Scientist: The target is the Activator of Hsp90 ATPase homologue 1/2-like C-terminal domain-containing protein from Alphaproteobacteria.

Target sequence: MLARTEKMADDELVIERVFDAPVALVWRIWSDPEHLKRWFGPADFTCPVFELDFREGGTYRAMIHADKYGDSWFGGTFAQIRPNEKIVMSFAWEEGSGETHDTTITVTFAEKDGRTVQRFRQAPFPDVESRDSHYDGWSECLDKGLAYGERLAGEA

Starting nanobody, numbered sequentially: QVQLQESGGGLVQAGGSLRLSCAASGSSLTLFTNGWYRQAPGKEREQVAGISRAGLTYYADSVKGRFTISRDNDTVYLQMNSLKPEDTAVYYCAAKESIFGLKAPDSDYWGQGTQVTVSS

Backbone model:
């Protein structure tokens, strides 16, 4: 697998994580708002609100919080949900929180040898600065998701 | 509060190399996006290199392949090779607290600058 060596176009980000957990568990941390609230956000953020209608055509709206940044609201609509395989959703910050430009997030999951390969892609970004700042945010967020999912797996 | 201090500037012949350092005090740099900017007389300040919190690097087209940014906990560096007279400028390091395009208030920090002069 060459995911760590894949090039990113200037307007996209791609982040991979490998969970020591079955795909059904990894899917659950993405599909349940009570799980999402526990891991979503960069390292120094919490996620107090995650409203989720997890179906194709459903919407989501969430808020992450850190004292120095305040409340930051975002949301979108699910374009595609294939259980244990794929989520496609729009993503934008709300006016007053961040960039309101719409992007598309695609998350795919593949199970191999009891582990789950999660691939997170977001595009298009208006410029490299925006892309890199979101790469930073998602890298930290997805690290928390990895730690949370593996902790949950260890408790089962 | 972070305070930034550049060093390593000076006079160098075209084709030569310089290494700039930017020492931080008051906090570790690993929690920041870092950049090198330059300003020549009569021109606007431009970013020449950047490194994100996660380590993604950026280079302006005019320096790509010649300049390399790197960072440890306390210092950000700019290695400048194959220098040209057009690279003559005051070089500034910056540390910025921003993630997800979200900006923390009063979180941009700048050094005082170091002069780089490239003679033909």
């Amino acid at each position: 697998m060459l995911a760590r060596t894949e090039k990113m176009a200037d307007d996209e980000l791609v982040i991979e994580r490998v969970f020591d957990a079955p795909v059904a568990l990894v899917w659950r941390i993405w599909s349940d708002p009570e799980h999402l609230k526990r891991w979503f956000g960069p390292a120094d953020f919490t996620c107090p609100v995650f409203e989720l209608d997890f179906r194709e055509g459903g919407t989501y709206r969430a808020m992450i919080h850190a004292d120095k940044y305040g409340d930051s609201w975002f949301g979108g609509t699910f374009a595609q949900i294939r259980p244990n395989e794929k989520i496609v959703m729009s993503f934008a910050w709300e006016e007053g929180s961040g960039e309101t430009h719409d992007t598309t997030i695609t998350v795919t999951f593949a199970e191999k040898d009891g582990r789950t390969v999660q691939r997170f892609r977001q595009a298009p970004f208006p410029d490299v600065e925006s892309r890199d700042s979101h790469y930073d945010g998602w890298s930290e967020c997805l690290d928390k998701g990895l730690a949370y999912g593996e902790r949950l797996a260890g408790e089962a | 509060q972070v305070q930034l201090q550049e060093s390593g500037g000076g006079l160098v012949q075209a084709g030569g190399s310089l290494r700039l350092s930017c020492a931080a005090s008051g906090s570790s740099l690993t929690l920041f996006t870092n950049g090198w900017y330059r300003q020549a007389p009569g021109k606007e300040r431009e970013q020449v290199a950047g490194i994100s919190r996660a380590g993604l690097t950026y280079y302006a087209d005019s320096v790509k392949g010649r300049f390399t940014i790197s960072r440890d906990n306390d210092t950000v560096y700019l290695q400048m090779n194959s220098l040209k007279p057009e690279d003559t400028a005051v070089y500034y390091c910056a540390a910025k607290e921003s993630i997800f395009g979200l900006k923390a208030p009063d979180s941009d920090y700048w050094g005082q600058g170091t002069q780089v002069t490239v003679s033909s």

Colleague: All structures and binding effects here are computed, not measured.

Scientist: If we make F100W and K103R in the nanobody's CDR3, do we lose affinity?

Colleague: No, predicted affinity holds about level. Phe100 already nestles among the target's Pro42, Ile64, Trp93, His134, Gly137 and Trp138. Tryptophan keeps those neighbours and also reaches Phe40, Gly41 and Cys141, while the binder's Arg103 gains a salt bridge to target Glu129. The extra contacts bring no clear benefit, so we keep the starting design.

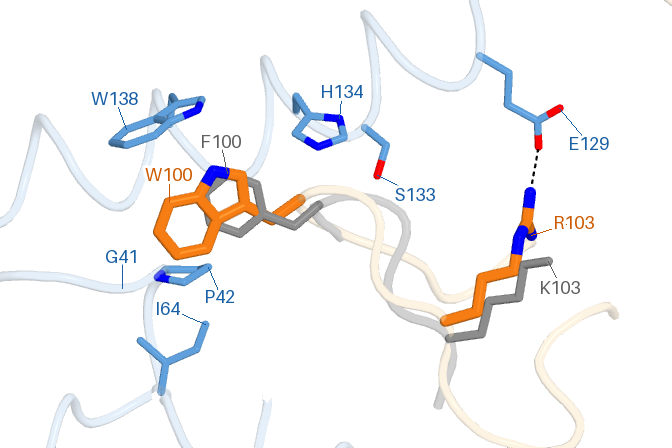
F100W and K103R near target Pro42, Glu129 and Trp138, with old side chains gray, new ones orange and target residues blue. In every panel, a dashed line is a polar contact in that particular model; the text follows the consensus of the predictions, so the two can differ.

Scientist: How do S52R and R53Q, in CDR2, look for binding?

Colleague: Poor; predicted binding deteriorates sharply. Arg52 replaces serine's hydrogen bond to target Asp136 with salt bridges to Asp136 and Glu129. Gln53 loses arginine's salt bridge to target Glu140 and its backbone hydrogen bond to Asp136. The binder's Ile99 and Leu102 also lose some packing, so the pair may unsettle how the nanobody sits. Neither change is kept.

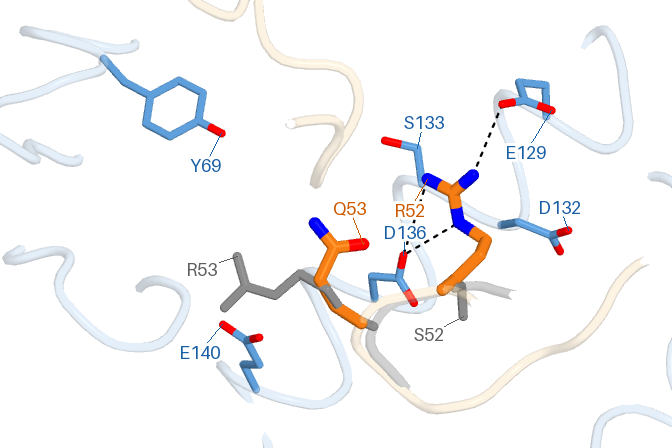
S52R and R53Q with target Glu129, Asp136 and Glu140.

Scientist: How's binding affected by L56W in CDR2 with I99M in CDR3?

Colleague: Very negatively, in the prediction, and we drop both. Trp56 still meets target Met8 and Tyr135 but trades Asp132 for Glu6. Met99 leaves the target's Pro42, Phe45 and Tyr69, lying instead along Asp136, Gly137 and Glu140. Uncovering that hydrophobic patch is a plausible cost, though either change could be responsible.

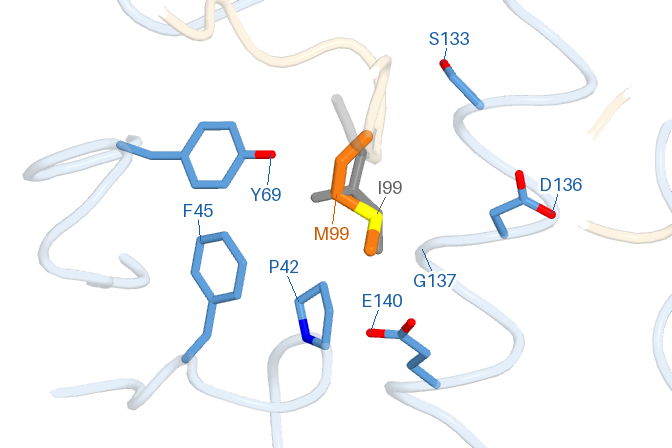
I99M with target Pro42, Phe45, Tyr69 and Glu140.

Scientist: If we make L56F, Y58D and P105G, do we lose affinity?

Colleague: Yes, predicted affinity falls. Phe56 keeps leucine's target partners, Met8, Asp132 and Tyr135. Asp58 loses tyrosine's faint contact with target Val128, and binder position 105 only grazes target Lys68 either way. These contacts don't explain the decline, and the starting design stays.

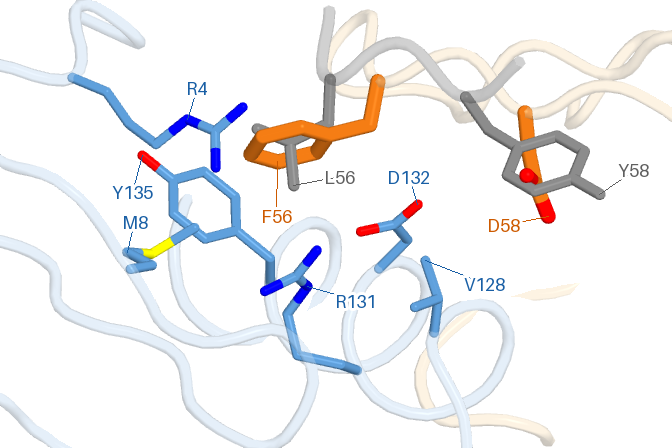
L56F and Y58D with target Met8, Val128, Asp132 and Tyr135.

Scientist: How does a candidate with S52L and A104F look?

Colleague: Unremarkable, with modelled binding essentially unchanged. Leu52 exchanges the hydrogen bond to target Asp136 for packing against Asp132 and Asp136, which suggests that bond is replaceable. In CDR3, Phe104 rests on target Lys68 and Tyr69 just as alanine does, finding no new partner. We carry neither forward.

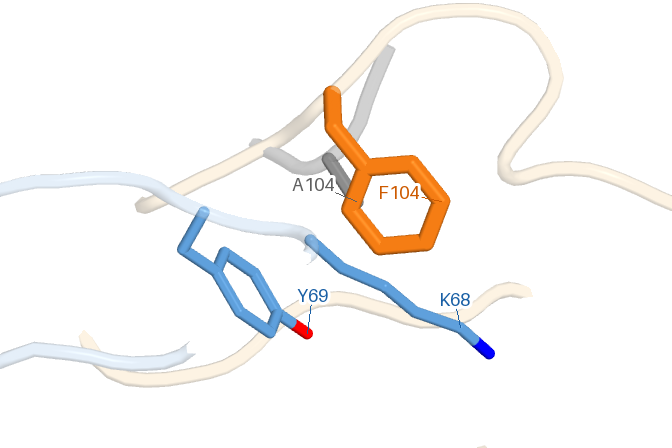
A104F with target Lys68 and Tyr69.

Scientist: How's binding affected by T33I in CDR1, together with S52G and L56K?

Colleague: Negatively, by the prediction. Ile33 reaches target Ser133, but Gly52 has no hydroxyl to offer target Asp136, and Lys56 loses leucine's contact with target Asp132. The binder's Ala54 and Ala104 shed packing too. A new salt bridge from binder Lys96 to target Glu129 apparently doesn't compensate, so we set this candidate aside.

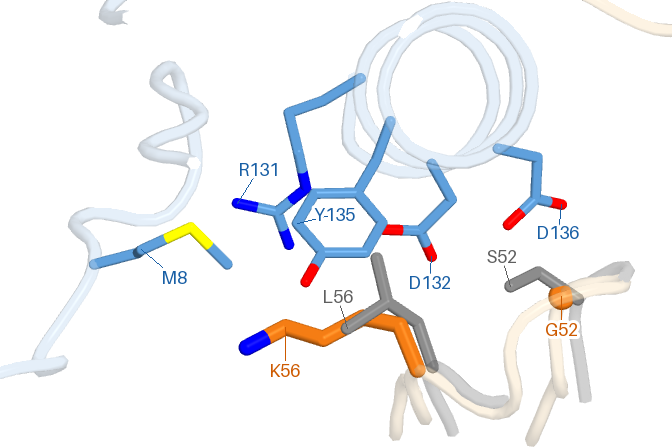
L56K and S52G with target Asp132, Tyr135 and Asp136.

Scientist: If we make S98Y in CDR3, do we lose affinity?

Colleague: No, we're predicted to gain it. Ser98 only brushes the target's Tyr69 and Ser133. Tyr98 lies against Glu129 and Ser133 on the target's helix, and its backbone hydrogen-bonds to target Tyr69. The broad ring probably covers surface that serine is too small to reach. This becomes the best design so far.

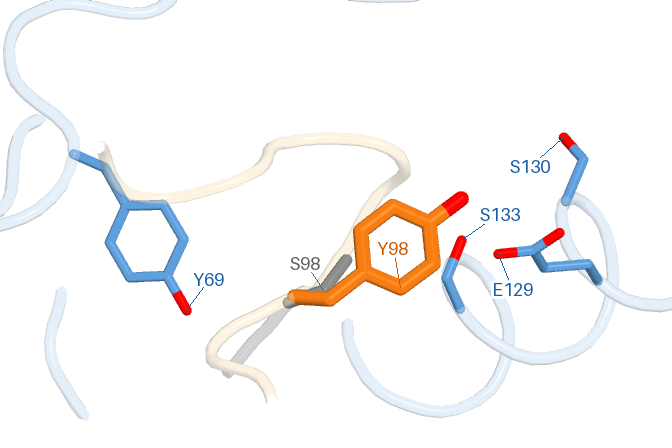
S98Y with target Tyr69, Glu129 and Ser133.

Scientist: On that design, how do L56W and Y98N look for binding?

Colleague: Poor; computed binding is much weaker. Asn98 gives up the ring's packing on the helix and the backbone hydrogen bond. Trp56 picks up target Met8 but loses Asp132, and binder Ala54 loses packing against target Asp136. Both losses also appear in the earlier Trp56 candidate, so its bulk may add to the damage. We keep Leu56 and Tyr98.

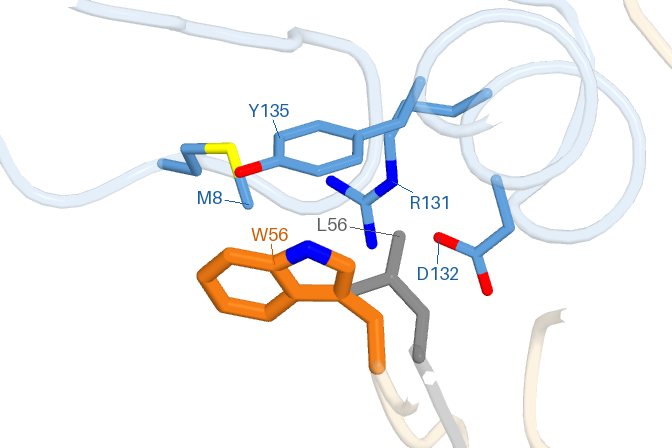
L56W with target Met8, Asp132 and Tyr135.

Scientist: How's binding affected by T30S, R53I and E97L, one in each CDR?

Colleague: Positively, according to the prediction. Binder position 30 has no lasting target contact before or after. Ile53 loses arginine's salt bridges to target Asp44 and Glu140 but retains the packing and backbone hydrogen bond with Asp136. Leu97 loses glutamate's salt bridge to target Lys68, now just skimming it and Tyr69. The contacts don't account for the gain, though those bridges seem dispensable. All three changes join the best design so far.

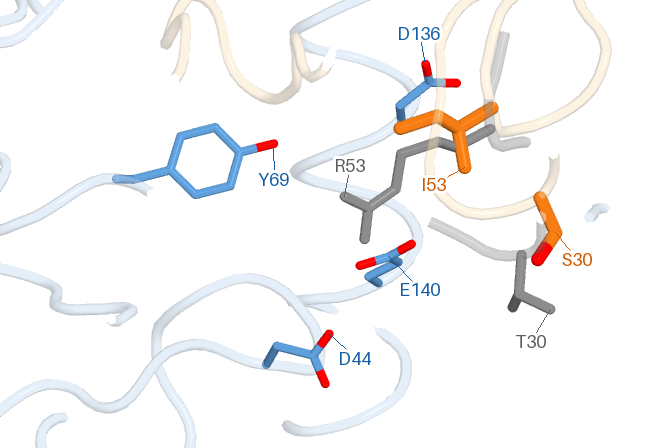
R53I and T30S with target Asp44, Asp136 and Glu140.

Scientist: If we add T33V and S107G, do we lose affinity?

Colleague: No, predicted affinity rises, and both are carried forward. Val33 swaps threonine's hydroxyl for a methyl and still only grazes target Asp136. Position 107 in CDR3 makes no consistent contact as either residue. The binder's Leu97 now settles against target Lys68, so the effect may be indirect, through loop shape, but we can't assign it to either change.

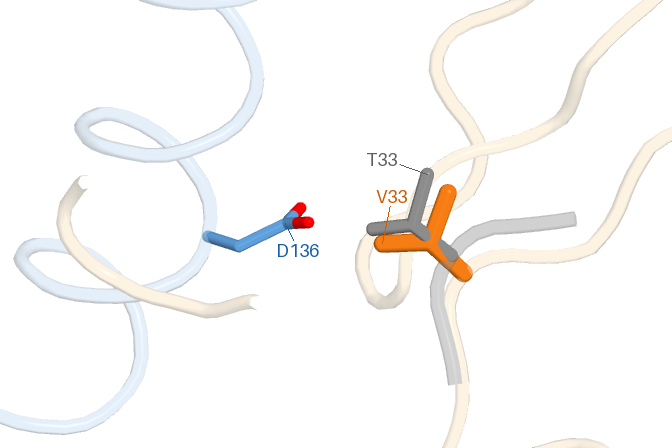
T33V with target Asp136.

Scientist: How does I99F look on its own?

Colleague: Poor; modelled binding deteriorates greatly. Phe99 keeps target Pro42 and Phe45 and adds Glu140, but loses Tyr69. Its neighbours gain some contacts, yet binder Phe100 loses a backbone hydrogen bond to target Ser133, and binder Leu102 and Ala104 part from target Ser72 and Tyr69, respectively. This site seems to need isoleucine's compact, branched shape as well as its hydrophobicity. Ile99 stays.

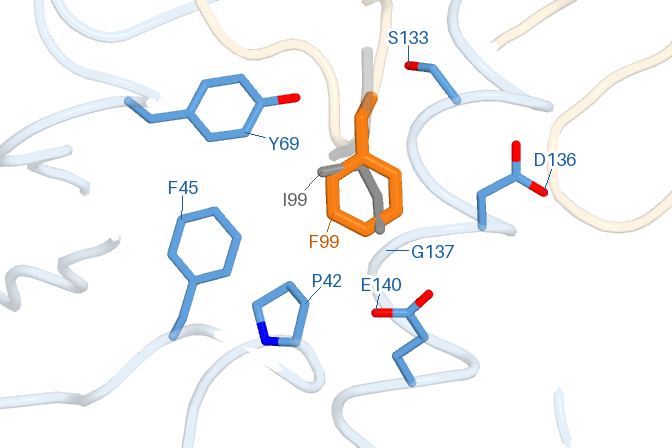
I99F with target Pro42, Phe45, Tyr69 and Glu140.

Scientist: How's binding affected by S52G and A54I?

Colleague: It's predicted to suffer badly. Ile54 keeps alanine's contact with target Tyr135 and backbone hydrogen bond to Asp136, and adds packing against Asp136 and Ser139. Gly52 loses serine's hydrogen bond with almost nothing in return. That gap, or crowding by isoleucine, could be the cause. We keep neither.

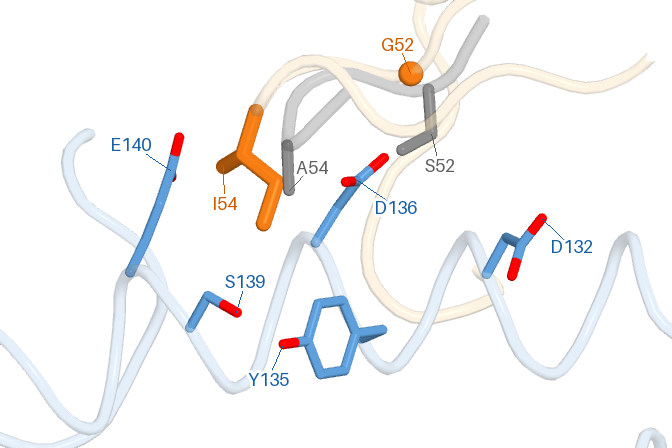
A54I and S52G with target Tyr135, Asp136 and Ser139.

Scientist: If we make S52N, do we lose affinity?

Colleague: No, expected affinity is about the same. Asparagine's amide preserves the hydrogen bond to target Asp136, adds one to the backbone of Asp132, and lies against both. The cost of shedding water from a larger polar group may offset those additions. Ser52 remains.

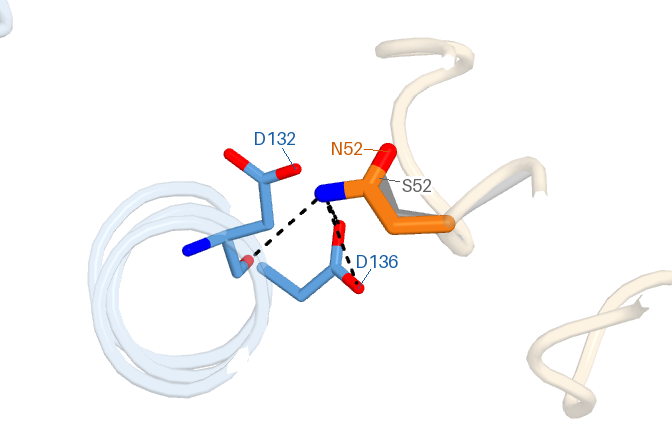
S52N with target Asp132 and Asp136.

Scientist: How does L97D look for binding?

Colleague: Unremarkable, with little difference predicted. Asp97 touches target Lys68 as leucine does and adds a salt bridge. Water competes for both charges, which may be why pairing them earns so little. We stay with Leu97.

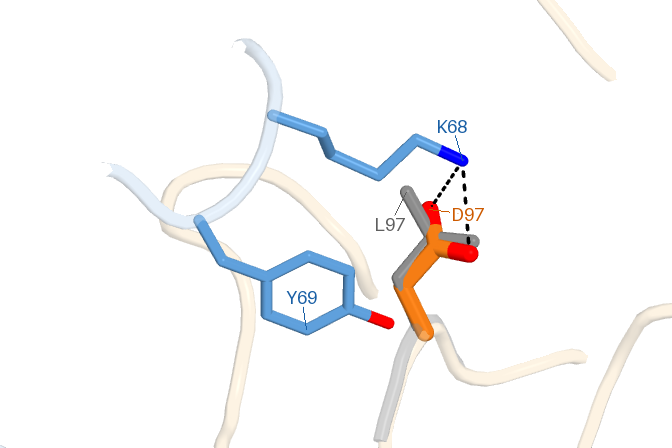
L97D with target Lys68 and Tyr69.

Scientist: How's binding affected by L97E, restoring the original residue?

Colleague: It isn't, really, in the prediction, so Leu97 stays. Glu97 keeps the packing against target Lys68 and restores the salt bridge. Since undoing E97L matters so little here, the earlier gain more likely comes from R53I, T30S or both.

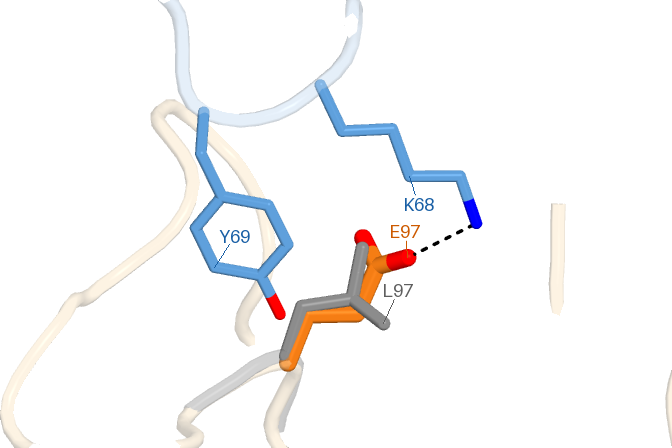
L97E with target Lys68 and Tyr69.

Scientist: Which design is best overall?

Colleague: The one carrying T30S, T33V, R53I, E97L, S98Y and S107G. It's predicted to bind far better than the start, with a confidently modelled interface.

Its sequence: QVQLQESGGGLVQAGGSLRLSCAASGSSLSLFVNGWYRQAPGKEREQVAGISIAGLTYYADSVKGRFTISRDNDTVYLQMNSLKPEDTAVYYCAAKLYIFGLKAPDGDYWGQGTQVTVSS

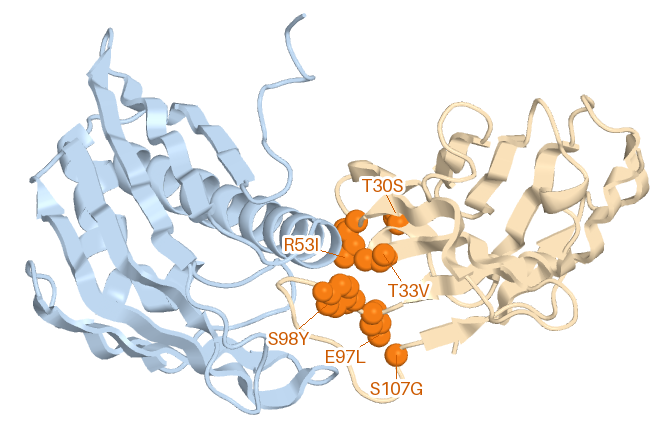
The final complex, with the target pale blue, the binder pale orange and side chains that differ from the start as orange spheres.

Scientist: What does this target want from a binder?

Colleague: The predictions favor a hydrophobic CDR3: branched Ile99 against target Pro42, Phe45 and Tyr69, an aromatic at 100 among target Trp93, His134 and Trp138, and Leu102 against target Phe45, Tyr69 and Trp93. Tyrosine at binder position 98, covering target Glu129 and Ser133, is the only gain traced to a single change. Binder position 97 accepts leucine or an acid.

In CDR2, they favor backbone hydrogen bonds from Ile53 and Ala54 to target Asp136, with Leu56 resting on target Asp132 and Tyr135. Binder position 52 suits a modest side chain that hydrogen-bonds or packs with that same Asp136.

They argue against phenylalanine at binder position 99. Met99, Trp56, Asn98, Ile54, and glycine or arginine at 52 also look risky, though each appears only alongside other changes. Adding salt bridges brings no predicted gain in these candidates, so a close fit appears to matter more than extra charge.